# A helical minibinder against a Tsukamurella lytic transglycosylase domain-containing protein

Target sequence: MNKSSCALVASLLALGMSGTSFAAHADPNPAASAVPAIPAEYRAPLSEAGKTCPQVDAPLVAGILSAETGFRTDLTPPSGAVSVGNIPPMMWAKFAKPGEQPSDPAAGTHVTARYLCSVAADVEKISAGTSAEGKTALLVTAFSAGSTFATRLRDGSALADTSTPAILTETAAYTAKVLSARDEYKKQGI

Starting binder: EEEPLSEEEFEELMDEFRDAVIEVLEEDGMEIDEDTEDDITMVTALFAAALRQYQERLRRRRRRR

The two are predicted to dock like this:
Amino acid sequence: MNKSSCALVASLLALGMSGTSFAAHADPNPAASAVPAIPAEYRAPLSEAGKTCPQVDAPLVAGILSAETGFRTDLTPPSGAVSVGNIPPMMWAKFAKPGEQPSDPAAGTHVTARYLCSVAADVEKISAGTSAEGKTALLVTAFSAGSTFATRLRDGSALADTSTPAILTETAAYTAKVLSARDEYKKQGI
Amino acid sequence: EEEPLSEEEFEELMDEFRDAVIEVLEEDGMEIDEDTEDDITMVTALFAAALRQYQERLRRRRRRR
Repeated sequence: MNKSSCALVASLLALGMSGTSFAAHADPNPAASAVPAIPAEYRAPLSEAGKTCPQVDAPLVAGILSAETGFRTDLTPPSGAVSVGNIPPMMWAKFAKPGEQPSDPAAGTHVTARYLCSVAADVEKISAGTSAEGKTALLVTAFSAGSTFATRLRDGSALADTSTPAILTETAAYTAKVLSARDEYKKQGI
Repeated sequence: EEEPLSEEEFEELMDEFRDAVIEVLEEDGMEIDEDTEDDITMVTALFAAALRQYQERLRRRRRRR
């Protein structure tokens, strides 16, 4: 294939860093080896976020935030994505309520959940006959790569011309990372 | 190189895909415990249909015409 394993790792972290990692004490990639402790200010927002729609629970939202930013709000990704959820600006504008600021942990958590629930509605249309676990995997995949990607993944249409093995690997790895984090947070009683 | 794969070759591709996913996660610093392996297996199985459709497209291109 090619050198995409390194590029995929940088992309899959979705921390908004262009693959540049620092050997700082904040460990640029702590979420992968140890699920980050949930900062206290996220506990109540996560509980509330888990009630946004039936398809989303608090451990899943925590898994997304962990995979996207490691619960950091000080990242400045080149894409312009914002908040602890690494949310595209257009989606922030769509799902944020008046007064919600991207730098606020609670606002970032709630917007992530609303966005994820919006994606869940799309995924419901393509997940008939899939186990509960499979539906969640499709949801995370669609959240990361888009509902069109998830649709094409499910019906098998034409991924080859628009997706490379590297993109498929990156997307699958991200999804597995989120689900693994979700499982761990669930064990912790989130 | 671009030829459609046999069933056995497709199974090898799926094993390589799973291994590539594991490698990405390990490079990211994750420990791959049993629960994570189960998640990886389920996720890569979800992608198997897409990869099989890709192989079918290659077979149609070769079969032509």

The site was largely helical, running from a nonpolar patch around target Phe149, Leu153 and Leu168, across Ala172 and Ala173, to a polar edge bearing Lys177, Ser180, Asp183 and Lys187. The 65-residue binder laid two helices against it.

However plausible, all structures and binding effects described here were predicted, not measured. Each mutant was compared with its parent, the best design so far, and replacements were kept only where stated.

## 1. p.Leu25Arg

Binder Leu25, in the first helix, rested against target Ala173. With p.Leu25Arg, predicted affinity fell steeply. No reliable bound arrangement emerged, probably because a long, charged side chain suited neither the alanine's methyl group nor nearby target Lys177.

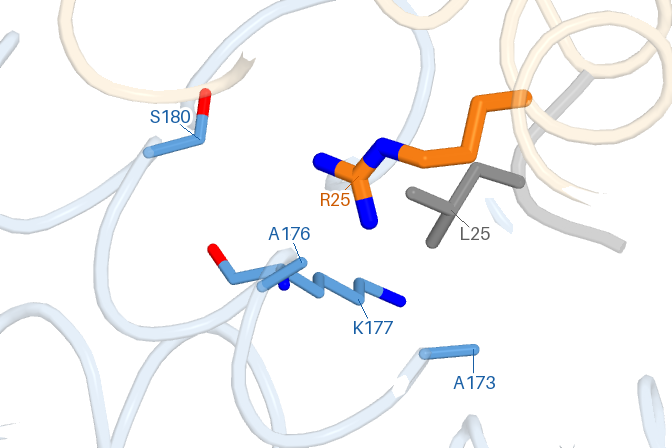
p.Leu25Arg overlaid on the parent's pose, with the old side chain gray, the new one orange, and target Ala173, Ala176, Lys177 and Ser180 blue. In every panel, a dashed line is a polar contact in that particular model; a bond that most other predictions lack is treated as absent in the text.

## 2. p.Val24Asp

Binder Val24 also touched target Ala173. Against the parent, p.Val24Asp tied in predicted binding. The pose shifted and aspartate kept the contact, suggesting a position exposed enough to accommodate a charge.

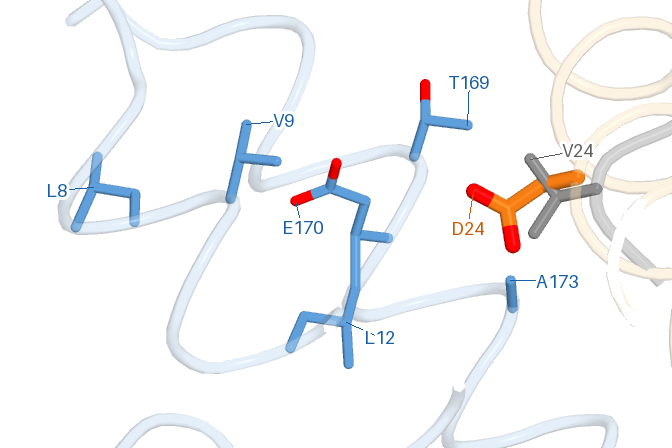
p.Val24Asp with target Thr169, Glu170 and Ala173.

## 3. p.Met30Asp

Met30, in the binder's connecting loop, lay against target Lys177. The mutant was a weaker predicted binder than the parent. Asp30 kept that contact and added a salt bridge in a shifted pose. The ion pair may not have repaid the loss of methionine's nonpolar surface.

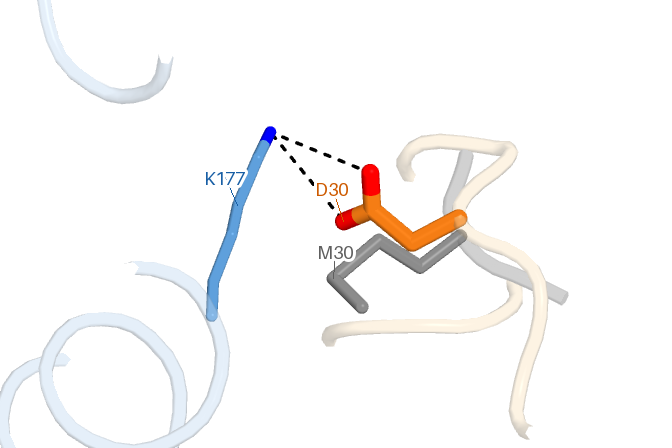
p.Met30Asp beside target Lys177, with the parent overlaid on the new pose.

## 4. p.Val24Ala

This replacement shortened binder Val24 where it met target Ala173. With alanine there, computed affinity held steady. The pose moved, Ala24 only grazed target Thr169 and Ala173, and binder Leu46 left target Ala137. Valine's packing apparently contributed little.

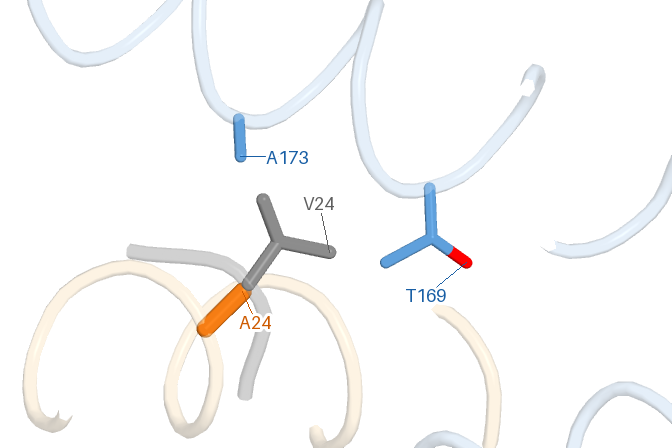
p.Val24Ala near target Thr169 and Ala173, with the parent overlaid on the new pose.

## 5. p.Val24Leu + p.Leu25Arg + p.Met42Val + p.Leu46Phe

Binder Val24 and Leu25 shared target Ala173. In the second helix, Met42 met target Glu133 and Ala137, while Leu46 met target Ala137, Leu138 and Leu153. In predicted binding, the parent held a large advantage. The mutant found no dependable pose. Since p.Leu25Arg had done the same alone, it probably sufficed, leaving the other replacements unjudged.

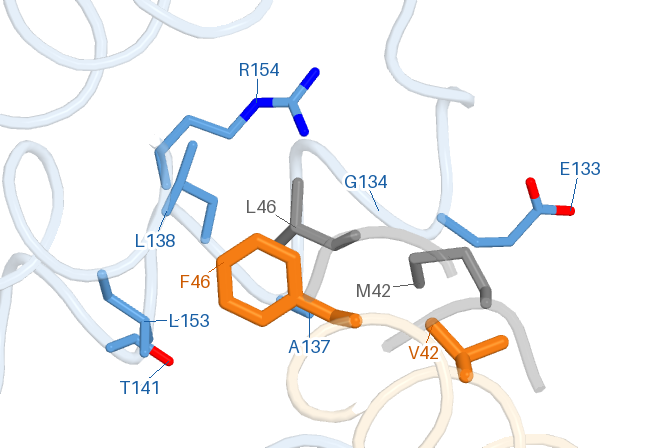
p.Leu46Phe and p.Met42Val with target Glu133, Ala137, Leu138 and Leu153.

## 6. p.Leu13Lys

Leu13, in the binder's first helix, had no lasting target contact. The mutant was a stronger predicted binder and became the parent. Lys13 made no steady contact either, and binder Leu46 lost its packing against target Ala137, so the contacts did not explain the gain.

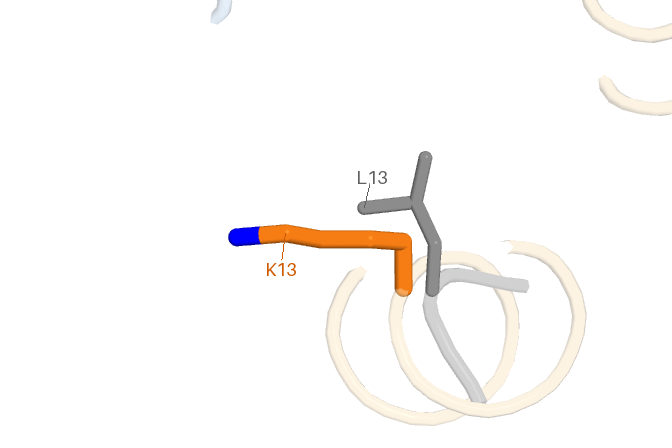
p.Leu13Lys, with no target residue close enough to draw.

## 7. p.Val43His + p.Phe47Ile + p.Tyr54Gln + p.Arg57Val

Along the binder's second helix, Val43 covered target Ala172, Thr175 and Ala176, and Phe47 sat among target Phe149, Leu153, Leu168, Thr171 and Ala172. Binder Tyr54 and Arg57 touched target Ala160 and Ser157, respectively. With these replacements, expected affinity dropped sharply. No credible pose remained. Histidine may have crowded a close-fitting surface while isoleucine underfilled the adjoining patch, but their effects were not separated here.

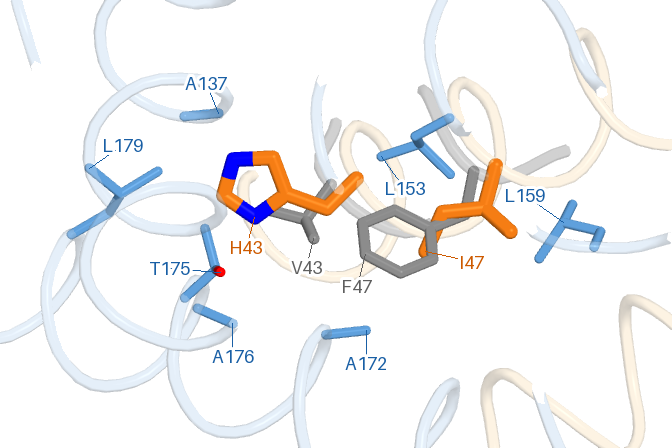
p.Phe47Ile and p.Val43His overlaid on the parent's pose, with target Leu153, Ala172, Thr175 and Ala176.

## 8. p.Phe47Ile

Binder Phe47, whose ring spanned the target's nonpolar patch, was now replaced alone. The predicted binding advantage went to the parent. Ile47 retained only target Leu153. Binder Thr36 and Val43 lost packing against target Ser180 and Ala176, respectively, although binder Leu46 gained target Gly134. The smaller, branched side chain seemingly lacked the ring's reach. The milder loss suggested that other replacements had also harmed mutant 7.

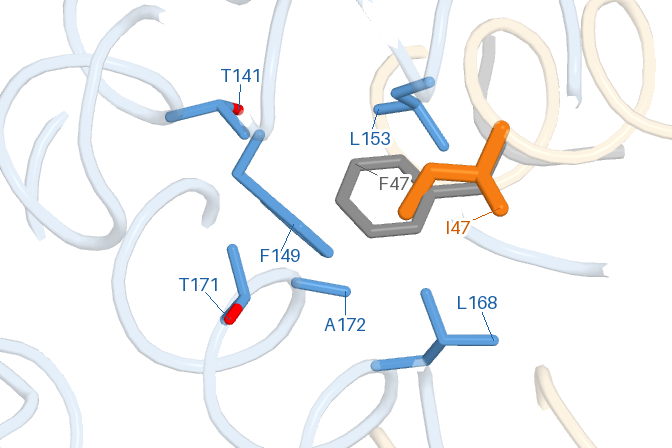
p.Phe47Ile among target Thr141, Phe149, Leu153, Leu168, Thr171 and Ala172.

## 9. p.Ala50Gly

Binder Ala50, a helical turn further on, leaned on target Leu153. The mutant was modelled as a stronger binder and became the parent. Gly50 merely brushed target Leu153, Gly156 and Leu159. Glycine usually destabilizes helices, but removing the methyl group perhaps eased a tight fit. The contacts alone gave no clear reason.

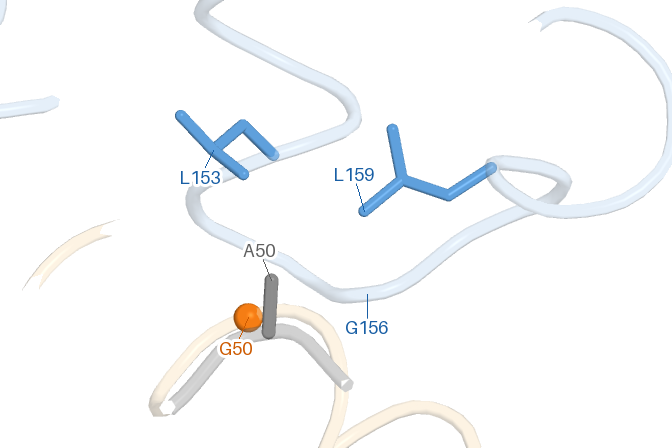
p.Ala50Gly with target Leu153, Gly156 and Leu159.

## 10. p.Ile32Met

Ile32, in the binder's loop, made no persistent target contact. With p.Ile32Met, predicted affinity stayed level. Methionine likewise stayed clear of the target, which probably explained the tie.

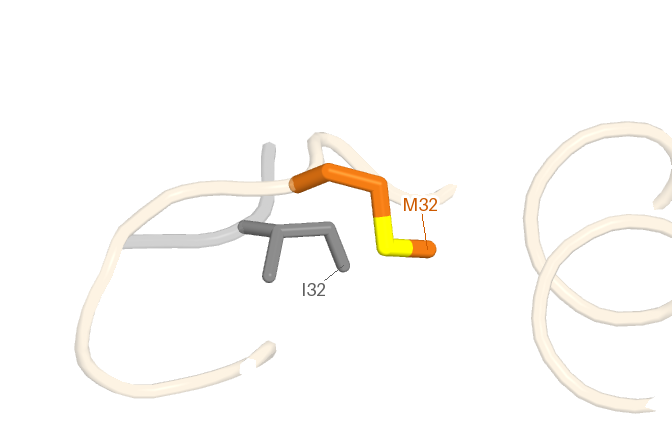
p.Ile32Met, with no target residue within drawing range.

## 11. p.Ala20Asp + p.Thr36Val + p.Asp39Asn + p.Gln53Lys

Binder Ala20 grazed target Thr169, Thr36 packed against and hydrogen-bonded to target Ser180, and Gln53 touched target Asp155. Binder Asp39 met target Leu179 and bonded to the Ser180 backbone, close to the like charge of Asp183. In predicted binding, the advantage went to the mutant, which became the parent.

Asn39 kept target Leu179 and hydrogen-bonded to both Ser180 and Asp183. Lys53 kept target Asp155 and bonded to the backbone of target Arg154, despite their like charges. Asp20 and Val36 only skimmed target Thr169 and Ser180, respectively. The new hydrogen bonds may have helped, but no single replacement could be credited.

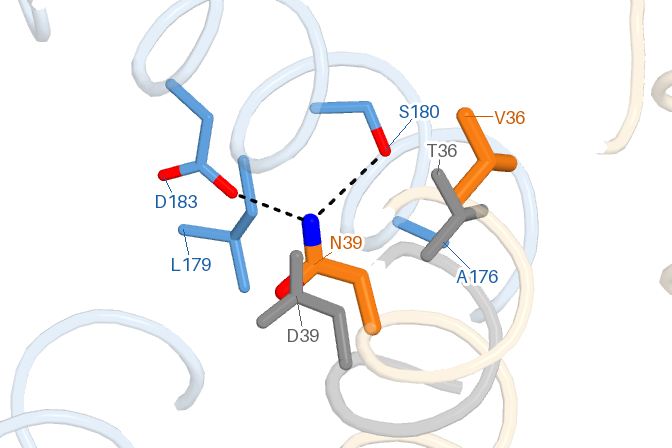
p.Asp39Asn and p.Thr36Val with target Ala176, Leu179, Ser180 and Asp183.

## 12. p.Arg57Gln

Binder Arg57 lay along target loop residues Gly156 and Ser157, hydrogen-bonding to the glycine backbone. The mutant was essentially no different from the parent in computed binding. Gln57 bonded to the backbone of target Asp155 instead, apparently an even exchange.

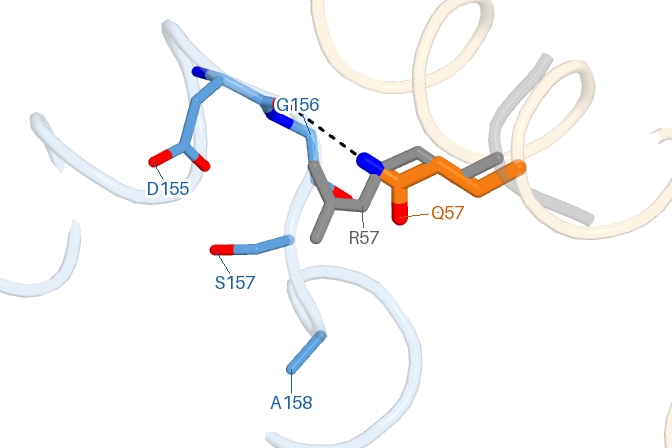
p.Arg57Gln with target Asp155, Gly156, Ser157 and Ala158.

## 13. p.Asn39Gln

Binder Asn39 touched target Leu179 and bonded to Ser180 and Asp183. With the longer amide, expected affinity held steady. Gln39 packed against target Leu179 and Ser180 but bonded only to Asp183, suggesting that the serine hydrogen bond was replaceable.

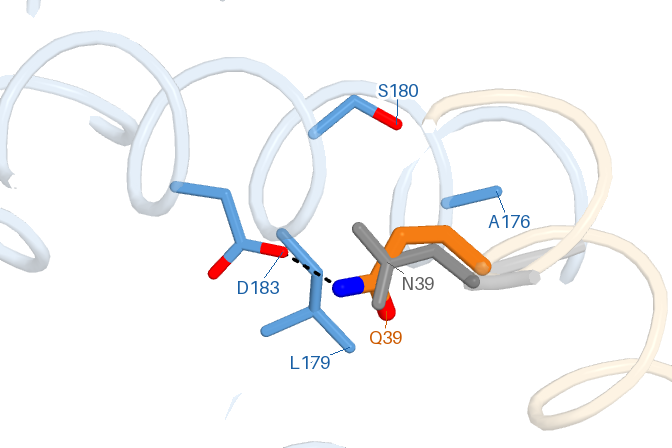
p.Asn39Gln with target Ala176, Leu179, Ser180 and Asp183.

## 14. p.Asp28Asn

Asp28, ending the binder's first helix, formed a salt bridge with target Lys177. Mutant and parent tied in modelled binding. Asn28 had no stable target contact, so the bridge seemed worth little, as is common for ion pairs exposed to water.

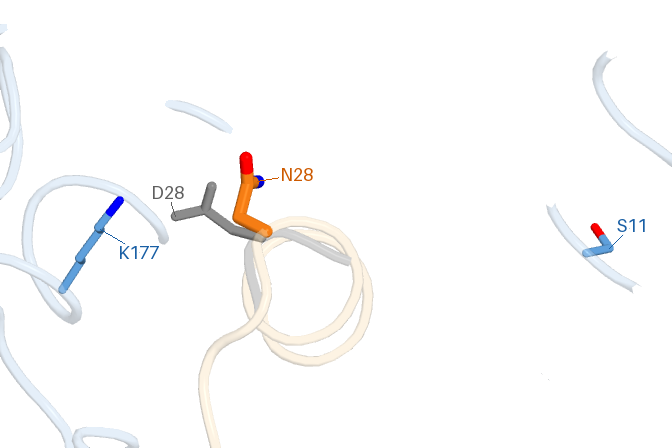
p.Asp28Asn with target Ser11 and Lys177.

## 15. p.Phe17Leu

Phe17, in the binder's first helix, covered target Leu168, Thr169 and Ala172. The mutant matched the parent in predicted binding. Leu17 lost only the alanine contact, while binder Asp20 settled against target Thr169. A smaller hydrophobic residue appeared sufficient here.

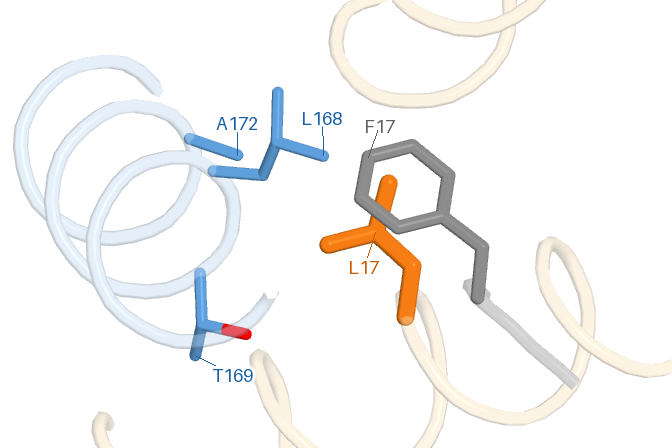
p.Phe17Leu with target Leu168, Thr169 and Ala172.

## 16. p.Asn39Glu

This replacement put an acid where binder Asn39 had bonded to target Ser180 and Asp183. With glutamate, computed affinity stayed about the same. Glu39 packed against target Leu179 and Ser180, lacked both hydrogen bonds and sat near the like charge of Asp183. This tolerance cautioned against attributing the gain in mutant 11 simply to relief of repulsion.

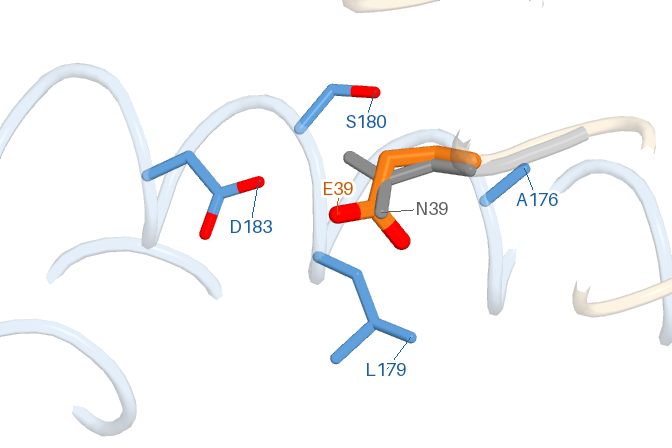
p.Asn39Glu with target Ala176, Leu179, Ser180 and Asp183.

## 17. p.Val21Gln + p.Gly29Ile + p.Asp35Glu + p.Val36Gln

Binder Val21, in the first helix, nestled against target Thr169, Ala172 and Ala173, while loop residue Gly29 had no steady partner. Binder Asp35 paired with target Lys187, and Val36 grazed target Ser180. Predicted binding favored the parent by a wide margin.

Gln21 lost target Thr169, Ile29 found no partner, and Gln36 packed against target Ser180. Glu35 kept its salt bridge but approached the target acids Asp183 and Glu184. Binder Leu25 took over from Met30 against target Lys177. Burying a polar amide at position 21 and crowding acids together were both plausible costs.

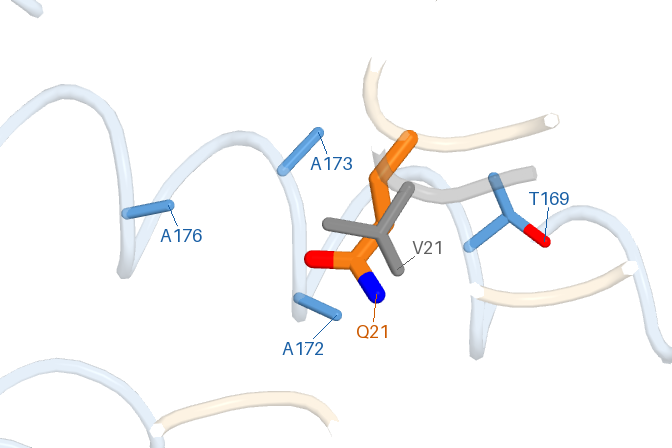
p.Val21Gln with target Thr169, Ala172, Ala173 and Ala176.

## 18. p.Val21Asp + p.Glu31Leu + p.Asn39Ser + p.Tyr54Ser

Binder Val21 met target Thr169, Ala172 and Ala173, and loop residue Glu31 had no regular contact. Binder Asn39 bonded to target Ser180 and Asp183, and Tyr54 rested on target Ala158. The mutant was a far weaker predicted binder than the parent.

Asp21 hardly reached valine's former partners, and Leu31 remained unengaged. Ser39 met target Ala176 and bonded to the Ser180 backbone, while Ser54 touched target Gly156. Binder Phe17 gained target Thr164, but Met42 lost target Ala137 and Phe47 lost target Thr141 and Phe149. A charge facing the target's alanines may have loosened the interface, although it was never tested alone.

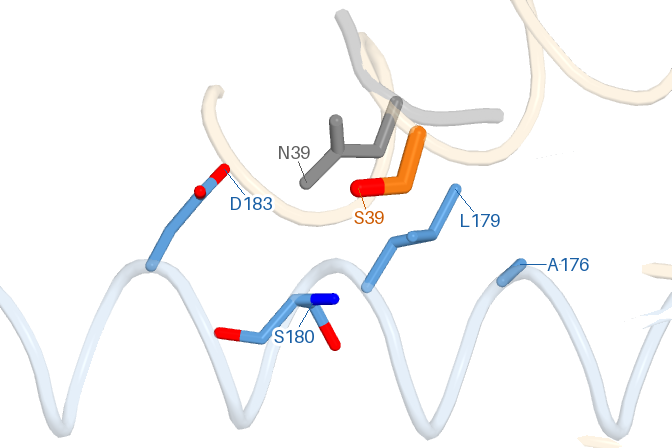
p.Asn39Ser with target Ala176, Leu179, Ser180 and Asp183.

## What the predictions favored

The best design was mutant 11, predicted to bind far better than the starting binder. It carried p.Leu13Lys + p.Ala20Asp + p.Thr36Val + p.Asp39Asn + p.Ala50Gly + p.Gln53Lys.

Final binder: EEEPLSEEEFEEKMDEFRDDVIEVLEEDGMEIDEDVEDNITMVTALFAAGLRKYQERLRRRRRRR

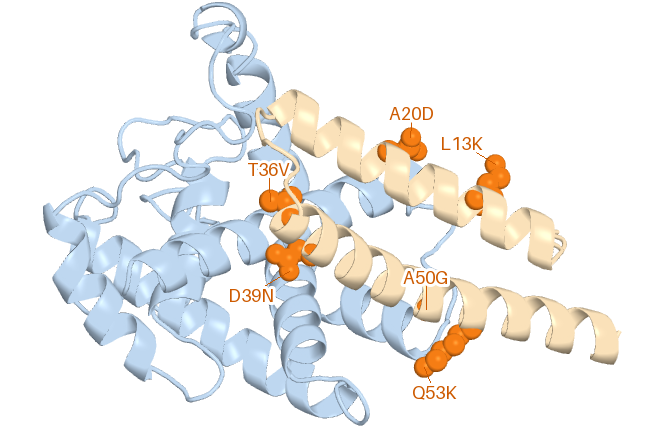
The final complex, with the target pale blue, the binder pale orange and side chains differing from the start as orange spheres.

The predictions favored a binder with a nonpolar central face: a broad aromatic ring at position 47 against the target's Phe149 and Leu153 patch, leucine over arginine at 25, and methionine over aspartate at 30. Compact hydrophobic residues at binder positions 21 and 43 also seemed to suit the target's alanine-rich helix, though that evidence came from combined replacements. Glycine was preferred at 50 and, for unexplained reasons, lysine at 13.

Elsewhere the binder had latitude, accepting leucine at 17, alanine or aspartate at 24, asparagine at 28, amides or glutamate at 39, and glutamine at 57. The predictions chiefly discouraged shrinking the ring at 47, placing charged or bulky polar groups on the central face, and trading the loop methionine for a salt bridge.